The target was the HalOD1 output domain-containing protein from Halosimplex.

Target sequence: MPPDEPYTRQIRSDESPSIGVVRTIAALKNTPSHEIDPLSKSIDPDALDQLVAHGDGASVEFEYEGLSVTVDGRTVTVRGAVEE

Starting minibinder: PREIRVPLGDGVEIVLRFDEDDEDSVESFERALLVVVAYFIDDFRRNRTPETRRRFRRFARLVSELAEIFNNDSFRRAARILRRVEDDYGLDD

Modelled complex:
């Protein structure tokens, strides 16, 4: 029974946002980062990185690894599974 | 404060937020919008389906409207670029 509460994590200042998202999902799933799907299957990582670098007024919402992911500034919020 | 949602396809959505009375907020919004413009151009060149054409056209209209509302030269230039790309690649309107 996965919890419905959002899981929130900060992207570190020394990592790209795309890597930060992957690490957040990997941590949530207790799975090594190299064993989950590449982010590029769900969203263009370069576009995500550029938006975070230049867009304080934007957030990105997408599905990744069956989870709802929101990136707002350098904050990653993950919500429970999309319908299974 | 205002919120604009821009779908990119496949369940991906950009949410742009701004407060037209806060100059820093408008500046951040402008930068984010231009990144999204670049993304739409690249995506449309690579993936031309009826759905991507509709999203591209809708986004181009949005940028044109924002240029008028804010009287913003950067948004005008972006709108012209988007229209030119639409004309070059999107012949079935």
């Amino acid at each position: 029974m996965p919890p419905d509460e959002p899981y929130t994590r900060q992207i570190r200042s020394d990592e790209s946002p795309s890597i930060g998202v992957v690490r957040t999902i990997a941590a949530l799933k207790n799975t090594p980062s190299h064993e989950i799907d590449p982010l590029s299957k769900s969203i263009d990582p370069d576009a995500l990185d550029q938006l975070v670098a230049h867009g304080d007024g934007a957030s990105v919402e997408f599905e990744y690894e069956g989870l709802s992911v929101t990136v707002d500034g350098r904050t990653v919020t993950v919500r429970g599974a999309v319908e299974e | 404060p205002r919120e604009i949602r821009v779908p990119l396809g496949d369940g991906v959505e950009i949410v742009l937020r701004f407060d037209e009375d806060d100059e820093d907020s408008v500046e951040s919004f402008e930068r984010a919008l231009l990144v999204v413009v670049a993304y739409f151009i690249d995506d449309f060149r690579r993936n031309r389906t009826p759905e991507t054409r509709r999203r591209f056209r809708r986004f181009a209209r949005l940028v044109s409207e924002l240029a008028e509302i804010f009287n913003n030269d950067s948004f005008r230039r972006a709108a012209r670029i988007l229209r030119r790309v639409e004309d070059d690649y999107g012949l079935d309107d």

All structures described here, like all gains, losses and neutral effects, were computed rather than measured.

## Mutant 1

Changing the binder from V to A at position 15 and Y to F at position 39 left predicted affinity about level. On strand 2, A15 kept the backbone hydrogen bond to target S59 but no longer rested against target E61. On helix 1, F39 covered target D44 and A47 as tyrosine had, suggesting that the hydroxyl was dispensable. The starting sequence remained the working design.

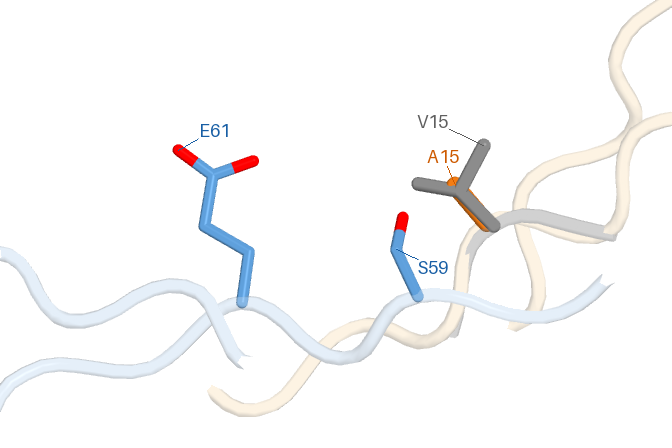
V to A at position 15, with the old side chain gray, the new one orange and target S59 and E61 blue. These views use one predicted model apiece and draw its polar contacts as dashes; the discussion ignores those that don't recur across predictions.

## Mutant 2

With I to Q at position 14 and L to D at position 16, computed affinity fell steeply. The original strand 2 residues had lain against target L51 and A58, respectively, and the mutant could not be placed reliably. Polar groups probably suited these nonpolar partners poorly.

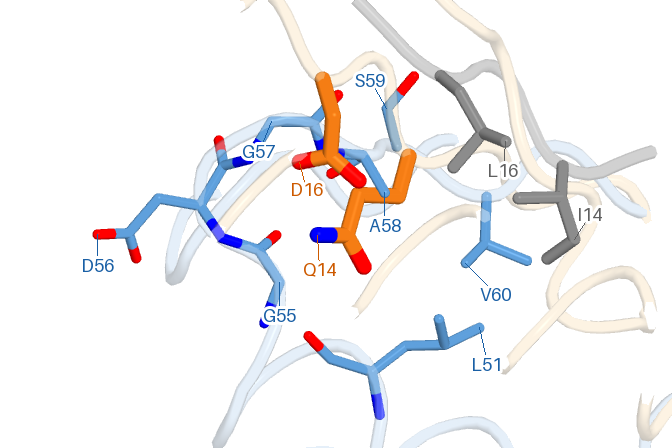
I to Q at position 14 and L to D at position 16, overlaid on the earlier pose near target L51 and A58.

## Mutant 3

I to Y at position 14 and R to Y at position 31 greatly weakened predicted affinity, leaving no trustworthy pose. Binder R31, on helix 1, had only grazed target H54 and D56, so crowding by Y14 near target L51 seemed the likelier cause.

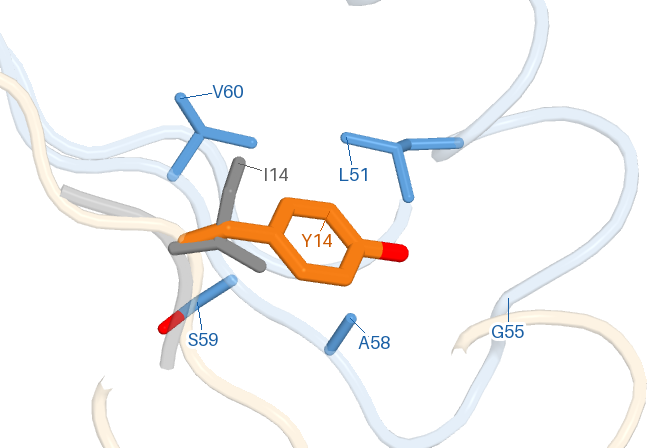
I to Y at position 14, overlaid on the earlier pose near target L51 and V60.

## Mutant 4

R to I at position 5 and A to L at position 32 were estimated to leave binding much the same. From helix 1, L32 pressed against target L51, H54, G57 and A58, a patch alanine had scarcely reached. However, strand 1 lost its salt bridge to target E61, and strand 2 lost contacts with target E61 and S59. The effects may have cancelled, and neither mutation was kept.

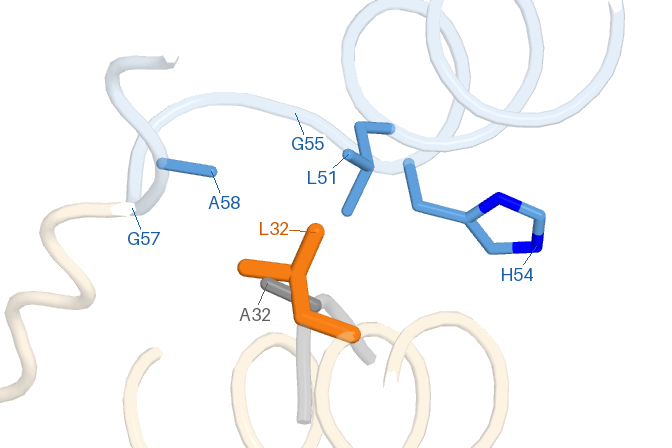
A to L at position 32, with target L51, H54, G57 and A58.

## Mutant 5

The binder bearing E to K at position 13 and L to N at position 16 was predicted to hold the target far less well than the working design. Its placement was uncertain. Lysine should have complemented nearby target E61, but any benefit may have been outweighed by losing the leucine beside target A58.

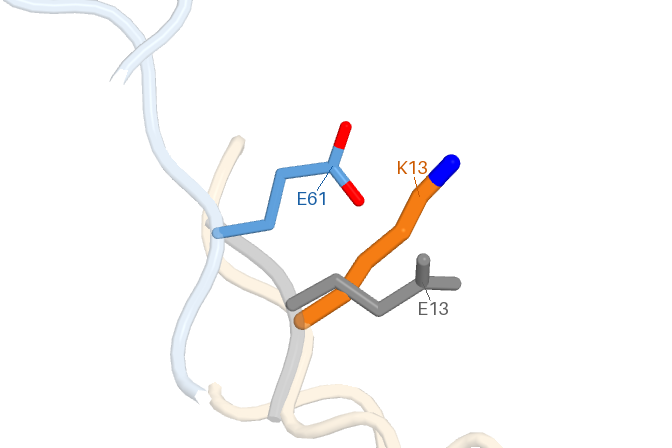
E to K at position 13, with target E61.

## Mutant 6

L to H at position 16 and S to H at position 28 brought a large predicted loss, with no dependable pose. Binder S28, on helix 1, had merely brushed target residues H54 to G57, so suspicion again fell on replacing the binder's nonpolar L16.

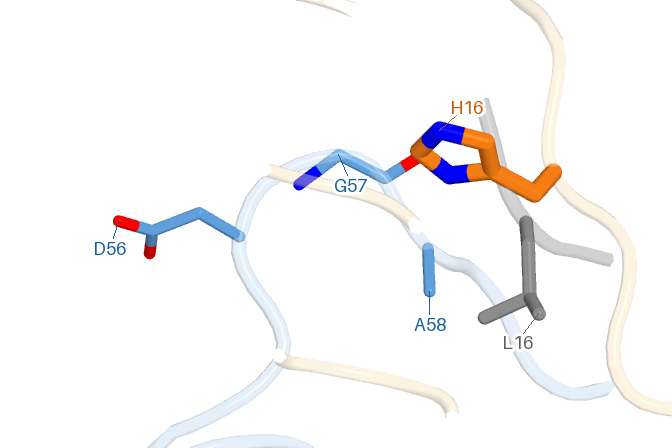
L to H at position 16, with target D56, G57 and A58.

## Mutant 7

Under V to K at position 12 and E to D at position 13, modelled affinity moved downward. The complex was unresolved, but lysine would have introduced charge where strand 2 met the target's hydrophobic I43 and F62, while aspartate preserved the negative charge near target E61.

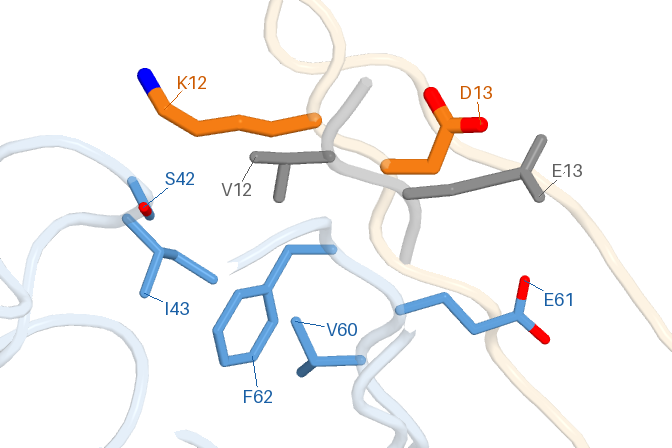
V to K at position 12 and E to D at position 13, with target I43, E61 and F62.

## Mutant 8

Together, V to I at position 12, R to S at position 17, R to V at position 31 and Y to F at position 39 weakened predicted affinity. No reliable structure showed why. One candidate was removal of binder R17, which had formed a salt bridge from strand 2 to target D72 and a hydrogen bond to target S59.

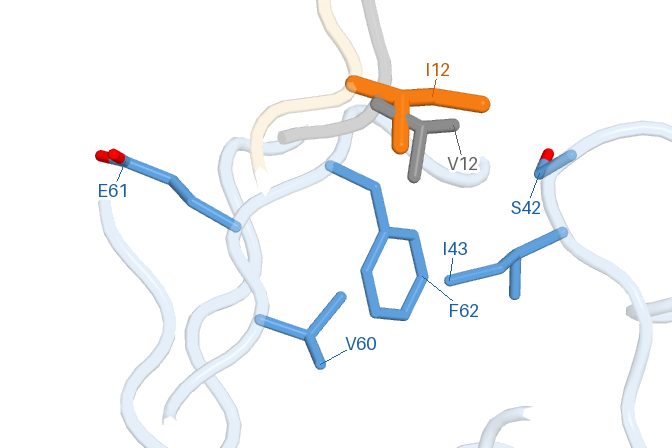
V to I at position 12, with target I43 and F62.

## Mutant 9

R to L at position 5, V to Y at position 15, L to V at position 16 and V to D at position 36 were estimated to diminish binding severely. The pose was doubtful and the blame could not be apportioned. Plausible costs included a shorter side chain beside target A58 and a carboxylate on helix 1 near target L51.

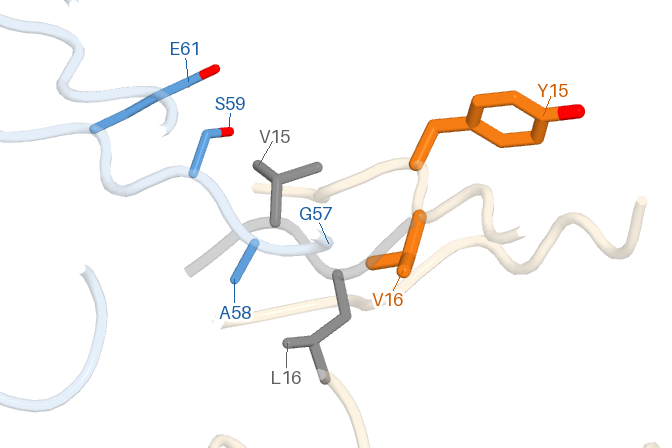
V to Y at position 15 and L to V at position 16, overlaid on the earlier pose near target A58, S59 and E61.

## Mutant 10

Carrying E to R at position 13 and V to T at position 15, the binder was expected to attach more tightly than the working design. Binder E13 had faced a like charge in target E61, whereas R13 formed a salt bridge with it. Both mutated positions retained their backbone hydrogen bonds to the target strand.

Turning repulsion into attraction probably explained the gain, although it was not tested alone. Meanwhile, binder positions 5 and 15 lost contact with target E61, V12 left target F62, and R17 lost its hydrogen bond to target S59. This mutant became the working design.

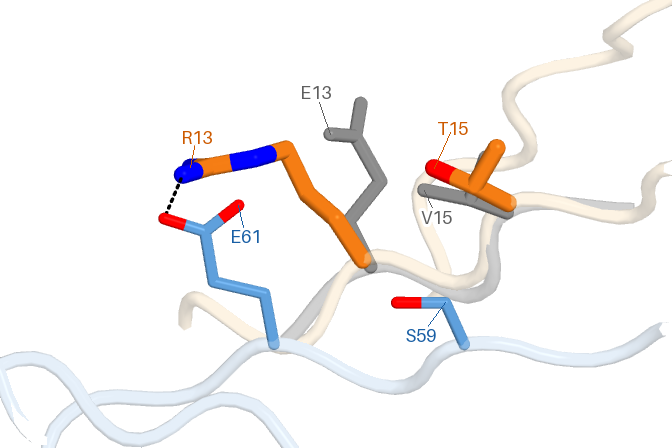
E to R at position 13 and V to T at position 15, with target S59 and E61.

## Mutant 11

R to H at position 13 and R to A at position 17 gave a predicted loss of affinity. The backbone hydrogen bonds survived and binder V12 regained target F62, but the salt bridges to target E61 and D72 disappeared. Strand pairing apparently benefited from the support of complementary charges.

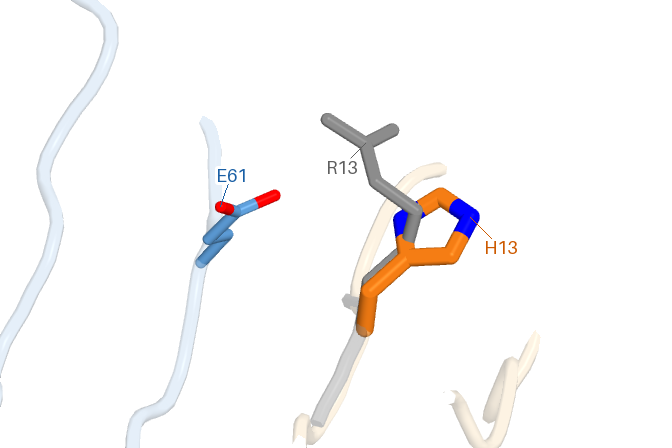
R to H at position 13, with target E61.

## Mutant 12

With G to L at position 11 and L to T at position 16, computed affinity dropped sharply and no convincing pose emerged. Binder G11 lay in a loop skimming target E61 to E63, where glycine's flexibility may have mattered. Replacing L16 beside target A58 was again a possible cause.

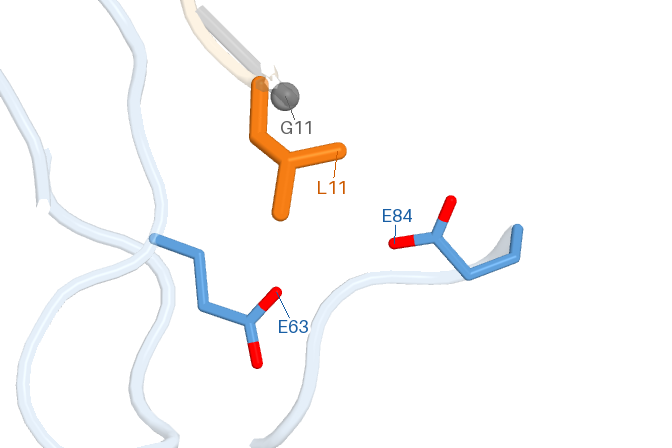
G to L at position 11, with target E63 and E84.

## Mutant 13

I to V at position 14 and S to R at position 28 improved predicted affinity. The smaller V14 kept contact with target L51 but gave up target V60. Where serine had hardly touched, R28 lay against target H54 and formed a salt bridge with target D56, so its reach and charge were the likelier source of the gain. Both mutations entered the working design.

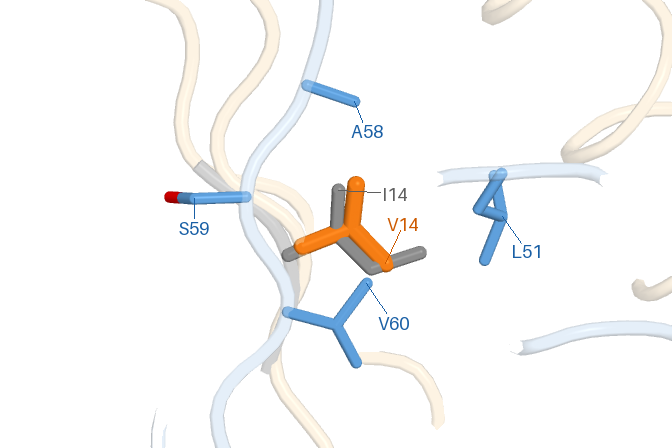
I to V at position 14, with target L51 and V60.

## Mutant 14

G to N at position 11 and R to P at position 17 were estimated to reduce binding greatly. Binder N11 gained a backbone hydrogen bond to target E63. P17 still touched target G57 but lost the backbone bond to it, along with arginine's links to target S59 and D72. Proline lacks both an amide hydrogen and a charge, which probably undid this end of the strand pairing.

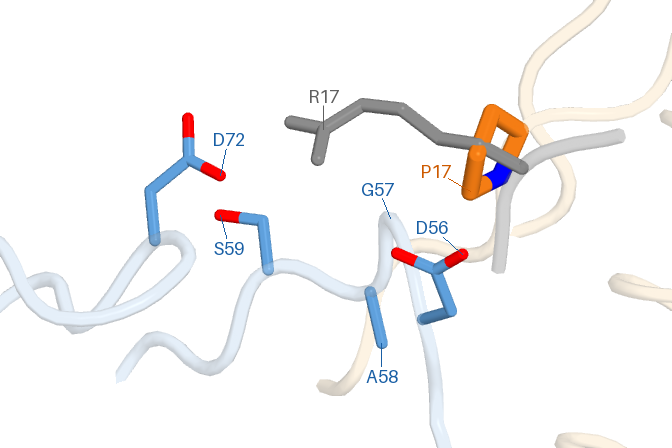
R to P at position 17, with target G57, S59 and D72.

## Mutant 15

The binder with R to H at position 5 and R to G at position 31 was predicted to grip better than the working design, and replaced it. Neither residue at position 5 engaged the target steadily, and G31 surrendered most of arginine's contact with target H54. Binder R13 settled against target E61, while V14 left target L51. These shifts did not clearly explain the gain.

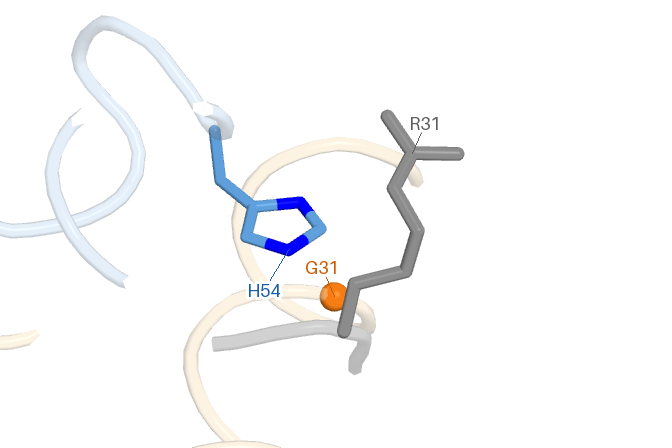
R to G at position 31, with target H54.

## Mutant 16

D to N at position 21, V to L at position 36, R to K at position 45 and I to L at position 81 yielded a predicted gain. The longer L36 rested on target L51, which valine had only brushed, and binder V12 and V14 recovered target F62 and L51, respectively. Positions 21 (loop), 45 (helix 1) and 81 (helix 3) made no lasting target contact. Fuller hydrophobic packing was therefore the simplest explanation, though an unproven one. All four mutations were carried forward.

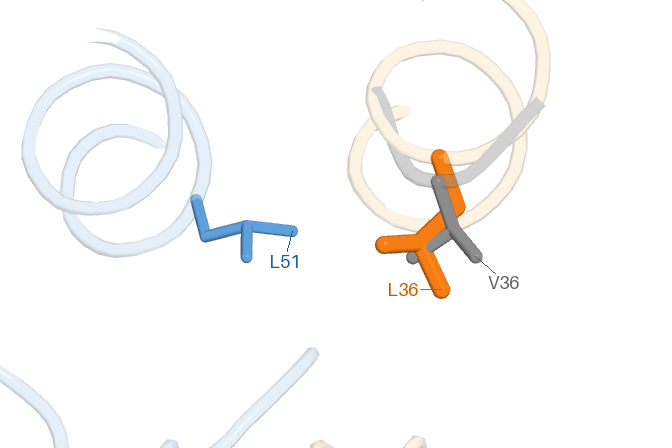
V to L at position 36, with target L51.

## Mutant 17

Under L to V at position 8 and I to K at position 69, modelled affinity fell far below that of the working design. Neither site, on strand 1 and helix 2 respectively, touched the target consistently, yet binder V14 lost target L51. The contacts explained little, and the binder's own packing may have suffered.

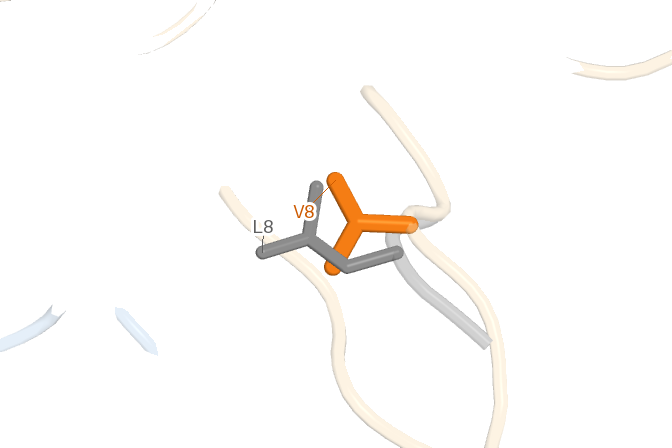
L to V at position 8, with no target residue near enough to draw.

## Mutant 18

F to L at position 29 and A to F at position 32, both on helix 1, left predicted affinity essentially as it was. L29 lost a faint contact with target G57, while F32 spread across target L51, H54 and D56 to A58. Binder R28 traded its salt bridge with target D56 for a hydrogen bond to that residue's backbone, and R17 lost its bond to target S59. Added packing may again have been offset by polar losses, and the working design stood.

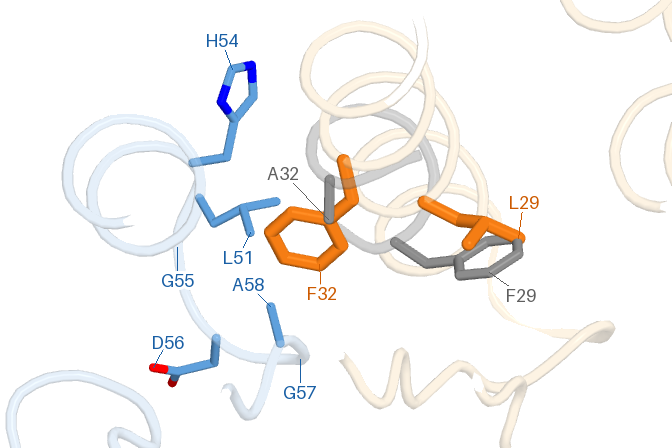
A to F at position 32 and F to L at position 29, with target L51 and H54 to A58.

## Mutant 19

The binder bearing R to N at position 13 and F to S at position 29 was expected to bind less well than the working design. Position 29 still only skimmed target G57. N13 kept the backbone bond to target E61 but lost the salt bridge and packing, and binder V14 slipped off target L51. As in mutant 11, the result suggested that arginine's charge and length mattered here.

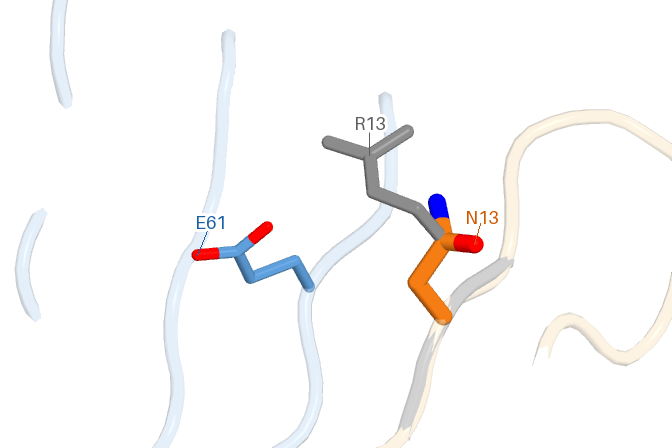
R to N at position 13, with target E61.

## The resulting design

Mutant 16 was the best overall, with a confidently modelled interface and predicted binding far better than at the start.

Final sequence: PREIHVPLGDGVRVTLRFDENDEDSVERFEGALLVLVAYFIDDFKRNRTPETRRRFRRFARLVSELAEIFNNDSFRRAARLLRRVEDDYGLDD

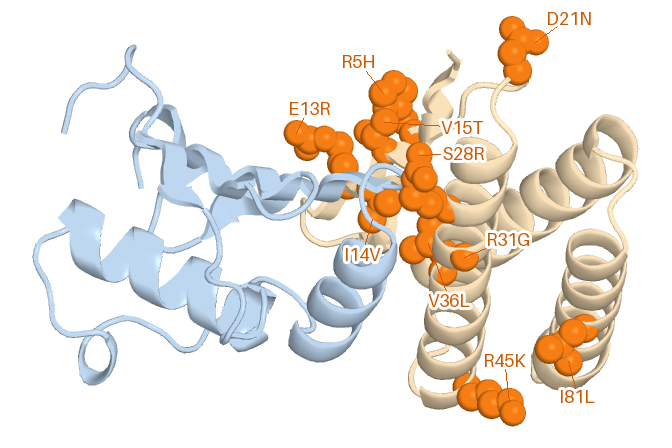
The final complex, with the target pale blue, the binder pale orange and side chains that differ from the start as orange spheres.

The predictions favored a binder strand pairing through its backbone at positions 13, 15 and 17 with target E61, S59 and G57. Around it they favored long, positive side chains, with binder R13, R17 and R28 meeting target E61, D72 and D56. The remaining interface was largely hydrophobic: binder V12 on target I43 and F62, binder V14, V35 and L36 around target L51, and an aromatic ring at position 39 on target A47. Extra bulk at binder position 32 brought no net benefit.

The predictions disfavored mutants with proline at position 17, without arginine at 13 or 17, with charge at 12 or 36, or with glutamine or tyrosine at 14. They also argued for keeping binder L16, despite its lack of steady target contact in the final model, and the more remote L8 and I69. Because mutations always came in groups, each preference remained an inference.